Editing a nanobody against the ribosomal silencing factor RsfS

The starting design is a 126-residue nanobody that meets bacterial RsfS with all three of its binding loops. CDR1 lies on the target's strands, CDR2 reaches from those strands to a helical stretch, and CDR3 spans that stretch and a nearby loop. Every structure and binding outcome here is computed, and none is measured.

Target sequence: MSATSQAIQTARIAAQAANSKIGHDIVAFDVSQQLAIADVFLIVSGNSEPQVGAIVDEIVAKIIEKEDARPIRREGEREQRWVLLDYGDVVVHVQHQEDRALYNLERLWKDCPQIDLQLN

Starting design: EVQLVESGGGLVQPGGSLRLSCAASGFSIRWIYAIHWVRRAPGKGEELVARIFPLLGDTYYADSVKGRFTISADISKNTAYLQMNSLRVEDTAVYYCARSAPGRGRSTNPSYFDHWGQGTLVTVSS

Here is the predicted structure of the unmutated complex.
């Protein structure tokens, strides 16, 4: 089973929003075979706590604008080092680059297919 | 509102077993937080007993409890557990469940724990 086209589109909106705020190391994985409750994991790095916050705000704003959707769950926003945005079928991790390197989160899904986020 | 609620404490004989539960609400234990068990005995300071970071699969145990205690998590119940086997009199303490701030999930420094439960008393006595 693969990620739905809706989940992929939501992930692409989020990735473009993150890219517009100079997020880096933006990757997404099709996790639908690994997890029953989600289709896509998106991971984004920012250079500083304020930039992590800006990336998060832009992702939330663009998904509202384009899909009229809000996260089911938002966590970590006070510290702005590792923020989780849970949209159900798409889960977004926005991390300070130091935490990205320290936790190496994407190794957990290295065997999952990557999603083409269509970032130019 | 973030809450952690411990349960399962009680009186047990040396060599016995207890299972402590830490029910979390207001956040998911699945993702970015680590859950810790910390104990305080009368006249002694705090001791980090065990930690689990469910997303990463990482666990930590104090040397004093290795081989006897096991920490686990049930994501569907949003609950962490501490299975305590082969209990000794020196394990007598109030056991607290605590959460690490995001990005601090591998820390053993309690100053990084941003939410604490009320504690559950474990008494080991013959």
């Amino acid at each position: 089973m693969s990620a739905t086209s809706q989940a992929i589109q939501t992930a692409r909106i989020a990735a473009q929003a993150a890219n517009s705020k100079i997020g880096h190391d933006i990757v997404a994985f099709d996790v639908s075979q690994q997890l029953a409750i989600a289709d896509v994991f998106l991971i984004v790095s920012g250079n500083s706590e304020p930039q992590v916050g800006a990336i998060v705000d832009e992702i939330v704003a663009k998904i509202i604008e384009k899909e009229d959707a809000r996260p089911i769950r938002r966590e970590g926003e006070r510290e702005q080092r590792w923020v989780l945005l849970d949209y159900g079928d798409v889960v977004v991790h926005v991390q300070h680059q130091e935490d990205r390197a320290l936790y190496n989160l994407e190794r957990l899904w290295k065997d999952c297919p990557q999603i083409d986020l269509q970032l130019n | 509102e973030v809450q952690l609620v411990e349960s399962g404490g009680g009186l047990v004989q040396p060599g016995g077993s207890l299972r402590l539960s830490c029910a979390a609400s207001g956040f998911s234990i699945r993702w970015i937080y680590a859950i810790h068990w910390v104990r305080r005995a009368p006249g002694k300071g705090e001791e980090l007993v065990a930690r689990i970071f469910p997303l990463l699969g990482d666990t930590y145990y104090a040397d004093s409890v290795k081989g006897r205690f096991t920490i686990s998590a049930d994501i569907s119940k949003n609950t962490a557990y501490l299975q305590m086997n082969s209990l000794r009199v020196e394990d007598t303490a109030v056991y607290y469940c605590a959460r690490s701030a995001p990005g601090r999930g591998r820390s053993t420094n309690p100053s990084y724990f941003d939410h604490w439960g009320q504690g559950t008393l474990v008494t080991v006595s013959s």

Residues are numbered sequentially along each chain, without an antibody scheme. Each round edits the incumbent, the best binder so far.

Would the Pro102Leu and Asp114Asn variant bind less well than the starting design? Yes, it is predicted to bind less well. In CDR3, Pro102 rests against the target's loop residues Gly76 and Glu79, while Asp114 sits near the like charge of that glutamate. The variant has no reliable placement. Losing proline's rigidity may outweigh any relief of repulsion, but the edits cannot be judged separately, and both are dropped.

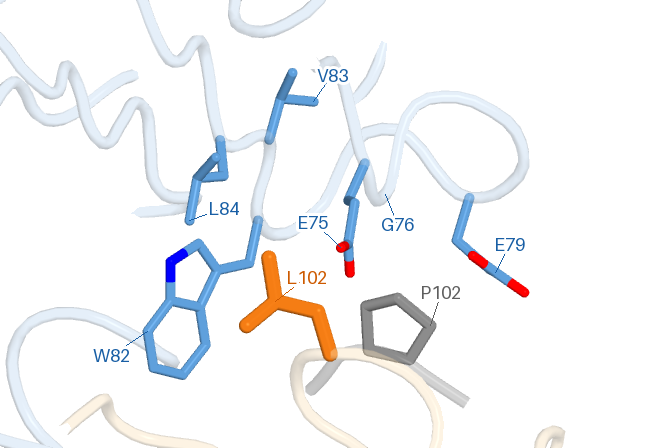
Pro102Leu, with the old side chain in gray, the new in orange, and target residues including Gly76 and Glu79 in blue. Only one of the repeated predictions is pictured each time, with dashes for its possible hydrogen bonds; the text follows the consensus of the predictions, so the two can differ.

What effect does Pro102Phe have on affinity? Predicted affinity decreases, so proline stays. Its fit against the target's Gly76 and Glu79 gives way to an uncertain binding position, suggesting that this spot suits a compact residue that restrains the backbone.

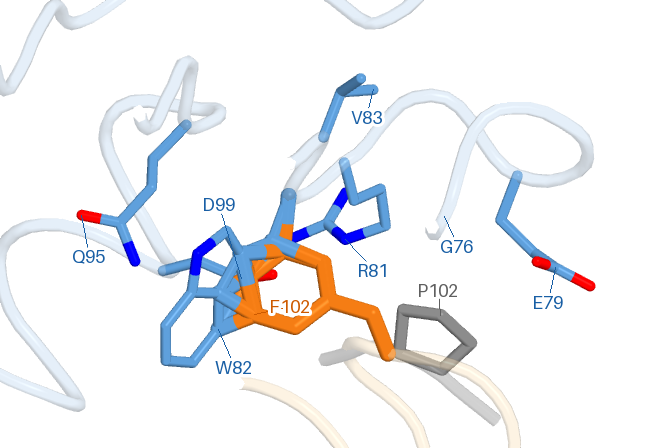
Pro102Phe near the target's Gly76, Glu79 and Trp82.

Does the Gly103Ser and Gly105Ala variant outperform the incumbent? No, it is predicted to underperform. Both CDR3 glycines hydrogen bond through their backbones to the target's Tyr103, and the variant cannot be placed with confidence. Glycine allows bends that other residues resist, which this loop may need at one or both positions.

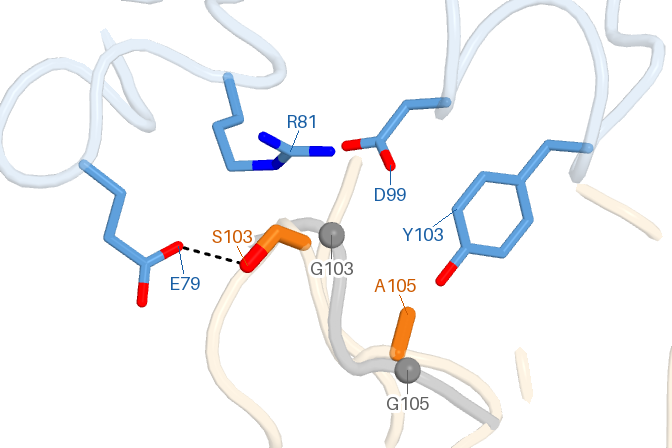
Gly103Ser and Gly105Ala near the target's Asp99 and Tyr103.

How would Trp31Met with Arg106Val change the interaction? The pair is expected to weaken it. Trp31 in CDR1 covers the target's hydrophobic strand residues Phe41, Leu84 and Val91, and Arg106 in CDR3 leans on the target's Tyr103. The smaller replacements may cover these surfaces poorly, though their contacts are uncertain and neither can be blamed alone.

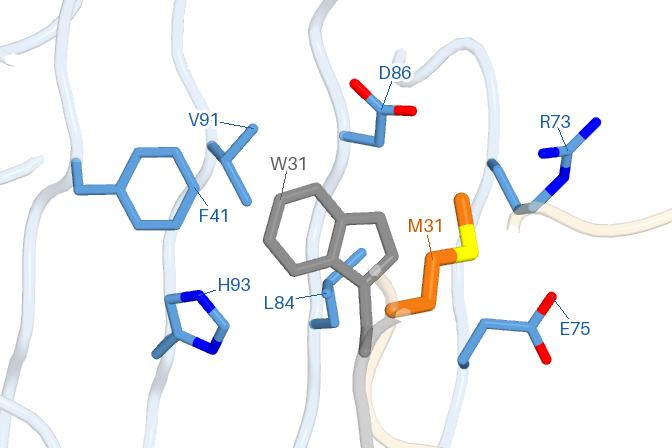
Trp31Met near the target's Phe41, Leu84 and Val91.

What is the binding outcome of Phe53Pro with Gly103Arg? A predicted reduction. The edits remove a CDR2 ring that touches the target's Trp82 and Tyr103, and replace a glycine bonded to that same tyrosine. No dependable arrangement emerges, and either edit could plausibly distort its loop.

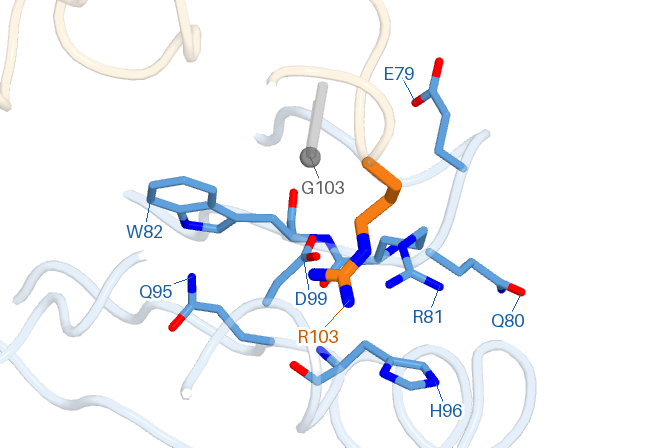
Gly103Arg, laid onto the earlier design's pose, near the target's Glu79, Trp82 and Asp99.

Would ordering Arg106Tyr give a better binder than the incumbent? Yes, a better one by prediction. Where arginine lies against the target's Tyr103, tyrosine also reaches its helical neighbor Leu102, and the binder's Leu56 gains contact with the target's Leu108. An aromatic ring probably suits this largely nonpolar surface better than a charged chain does. Arg106Tyr is carried forward.

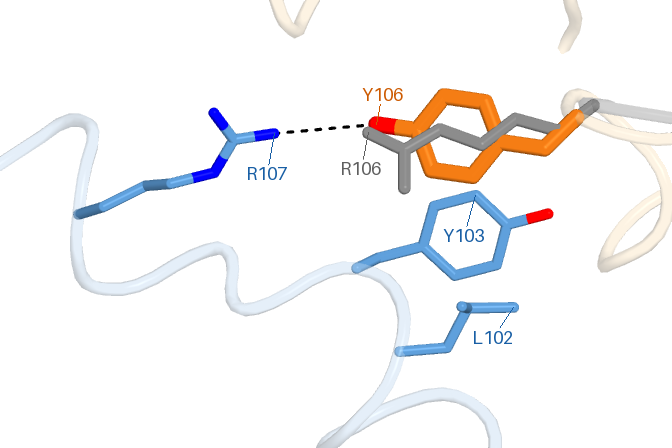
Arg106Tyr near the target's Leu102, Tyr103 and Arg107.

Would the Gly103Leu variant bind less well than the new incumbent? Yes, less well, as modelled. The backbone hydrogen bond to the target's Tyr103 survives, but the binder's Pro102 shifts from the target's Glu79 to Trp82, and the binder's Asp114 is no longer near Glu79. The added side chain seems to rearrange CDR3 unfavorably, so glycine stays.

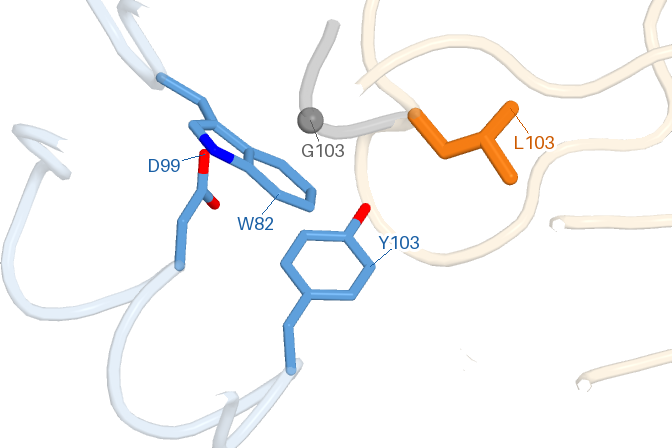
Gly103Leu near the target's Trp82, Asp99 and Tyr103.

What effect do Ile32Asn and Tyr33Arg have on affinity? Computed affinity falls sharply. In CDR1, Ile32 nestles against the target's Glu75, Trp82 and Leu84, and the binder's Tyr33 also lies against Glu75. The variant finds no convincing fit, perhaps because the more polar replacements cannot reproduce that packing. Both are discarded.

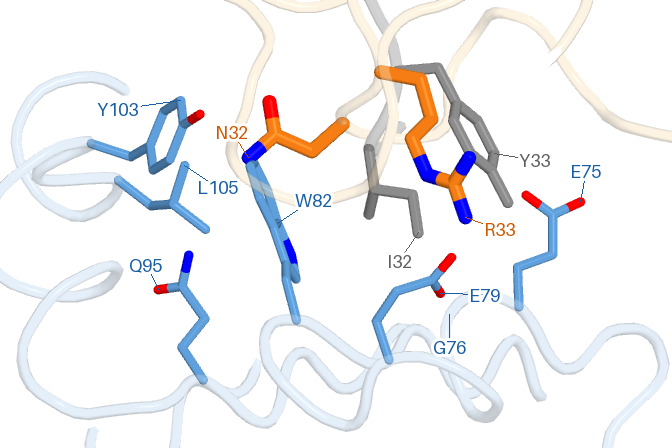
Ile32Asn and Tyr33Arg, laid onto the earlier design's pose, near the target's Glu75 and Trp82.

Does the Asp58Asn variant outperform the incumbent? Yes, it is predicted to, and the edit is kept. Asp58 in CDR2 forms a salt bridge with the target's Arg107, whereas the neutral asparagine makes no lasting contact with the target. The contacts do not explain the gain.

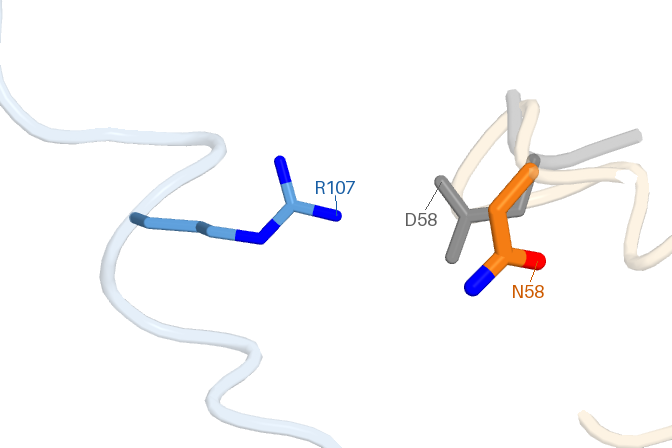
Asp58Asn near the target's Arg107.

How would Arg30Trp change the interaction? It is expected to weaken it greatly. Arg30 in CDR1 rests on the target's loop residue Ile37, and tryptophan meets Leu35 instead, while the binder's Leu55 picks up the target's Leu105. The bulky double ring may fit this loop poorly, although the contacts hardly account for so large a loss.

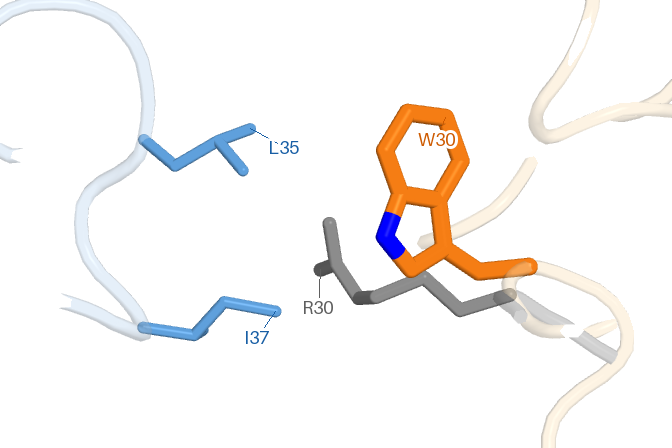
Arg30Trp near the target's Leu35 and Ile37.

What is the binding outcome of Tyr33Arg alone? A large predicted reduction. In the incumbent, Tyr33 both lies against the target's Glu75 and hydrogen bonds to it. Arginine offers a complementary charge, yet leaves the binder's placement uncertain, which suggests that the ring's shape matters more here than charge pairing.

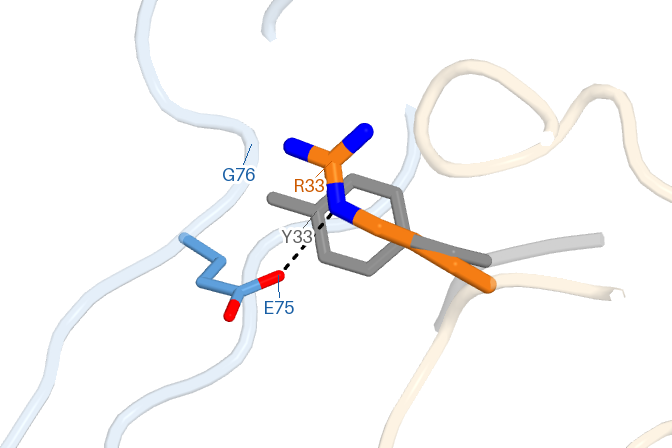
Tyr33Arg near the target's Glu75 and Gly76.

Would ordering Arg30Phe with Ala101Gln give a better binder? Yes, the prediction is a better binder, and both edits are carried forward. Phe30 touches the target's Leu35 as well as Ile37, while Gln101 in CDR3, like the alanine before it, only grazes the target's Glu79. The binder's Ser28 gains contact with the target's Arg73 and a backbone hydrogen bond to Glu75, and the binder's Trp31 reaches Ile37. In exchange, the binder's Tyr33 loses its hydrogen bond and its Leu56 leaves the target's Leu108. A better seated CDR1 is a plausible reason, but neither edit is tested alone.

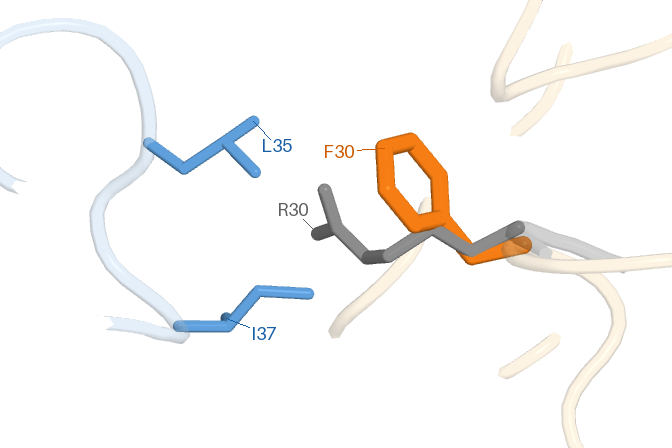
Arg30Phe near the target's Leu35 and Ile37.

Would the Gln101Tyr variant bind less well than this incumbent? Yes, it is computed to bind less well. Glutamine only brushes the target's Glu79, whereas tyrosine presses against Gly76, Glu79 and Trp82 and hydrogen bonds to the Trp82 backbone. The binder's Leu55 and Pro102 also reach Trp82. However, the backbone bond to the target's Tyr103 passes from the binder's Gly103 to Pro102, which leaves the target's Gly76, and the binder's Tyr106 loses the target's Leu102. The new contacts appear to come at the expense of the rest of CDR3.

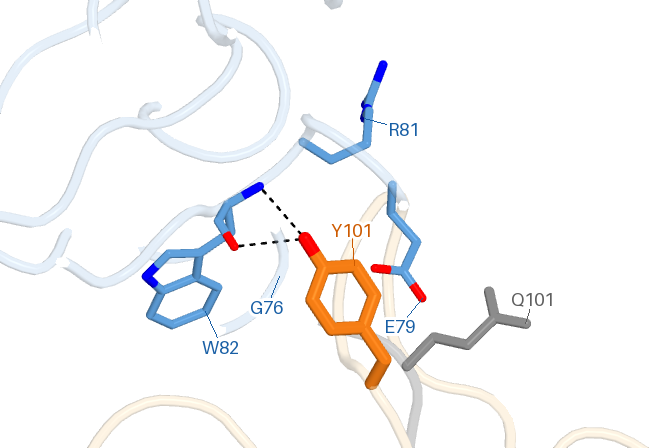
Gln101Tyr near the target's Gly76, Glu79 and Trp82.

What effect do Tyr33Lys and Leu55Phe have on affinity? Predicted affinity drops steeply. The incumbent sets Tyr33 against the target's Glu75, and Leu55 of CDR2 against the target's Phe41 and Leu108, but the variant has no trustworthy pose. This echoes Tyr33Arg, though crowding by the larger Phe55 could also contribute.

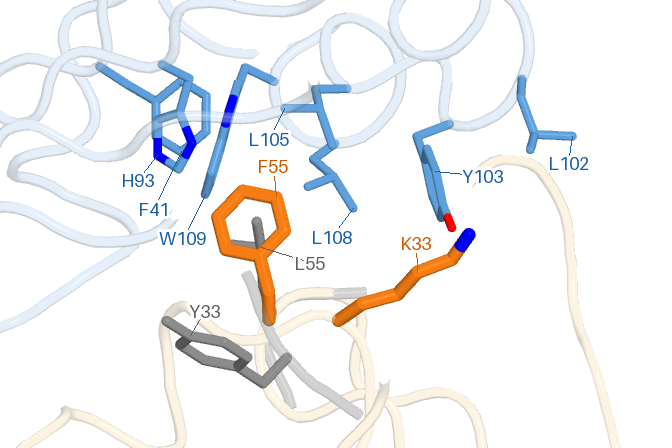
Leu55Phe and Tyr33Lys, laid onto the earlier design's pose, with the target's Phe41, Leu105 and Leu108.

Does the Phe30Val variant outperform the incumbent? No, it is predicted to underperform. Phenylalanine spans the target's Leu35 and Ile37, while valine scarcely reaches Ile37. The binder's Ser28 also loses the target's Arg73, its Leu56 trades the target's Tyr103 for Leu105 and Leu108, and its Gln101 settles against the target's Glu79. Valine is probably too short for this site, so Phe30 stays.

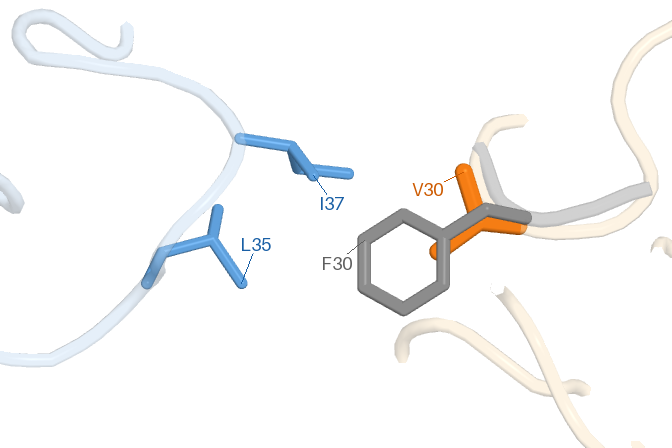
Phe30Val near the target's Leu35 and Ile37.

How would Gly103Arg alone change the interaction? It is expected to weaken it severely. Glycine bonds through its backbone to the target's Tyr103, and with arginine the binder has no well-defined position. As with leucine, the loop may lack the room or the backbone geometry for a side chain here.

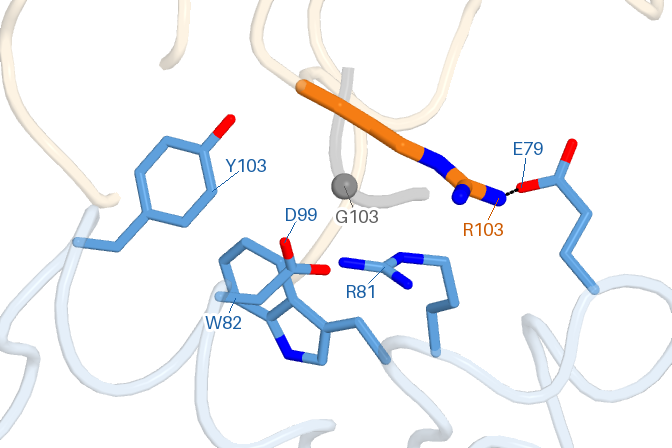
Gly103Arg near the target's Glu79, Asp99 and Tyr103.

The best design overall carries Arg30Phe, Asp58Asn, Ala101Gln and Arg106Tyr. It is predicted to bind far better than the starting design, with a confidently modelled interface.

Final design: EVQLVESGGGLVQPGGSLRLSCAASGFSIFWIYAIHWVRRAPGKGEELVARIFPLLGNTYYADSVKGRFTISADISKNTAYLQMNSLRVEDTAVYYCARSQPGRGYSTNPSYFDHWGQGTLVTVSS

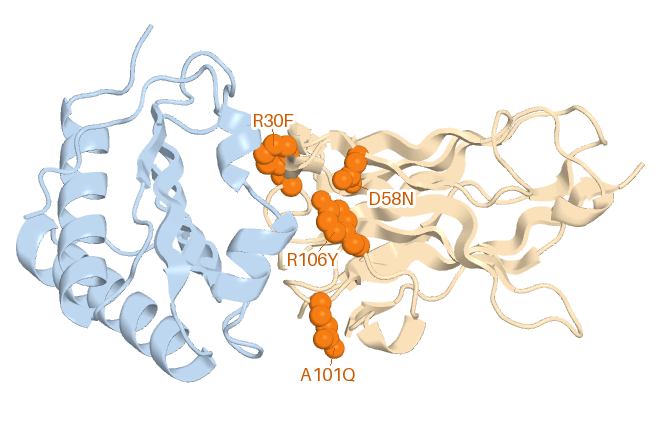
The whole final complex, with the target in pale blue, the binder in pale orange, and side chains that differ from the start as orange spheres.

What does this target want from a binder? The predictions favor a hydrophobic, aromatic CDR1. Trp31 covers the target's strand surface around Phe41, Leu84 and Val91, Ile32 meets the target's Trp82, and Tyr33 lies against the target's Glu75. At binder position 30, phenylalanine spans the target's Leu35 and Ile37 as neither tryptophan nor valine does. CDR2 supplies nonpolar contacts through Phe53, Leu55 and Leu56, although none is tested alone, and does better with asparagine than aspartate at 58.

In CDR3, the predictions favor Pro102, glycines at 103 and 105 whose backbones bond to the target's Tyr103, and tyrosine at 106 against the target's helix. They disfavor a positive residue at binder position 33, an aromatic ring at 101 or 102, and a bulky side chain at 103. Extra contacts or an inviting charge pair do not by themselves ensure better predicted binding.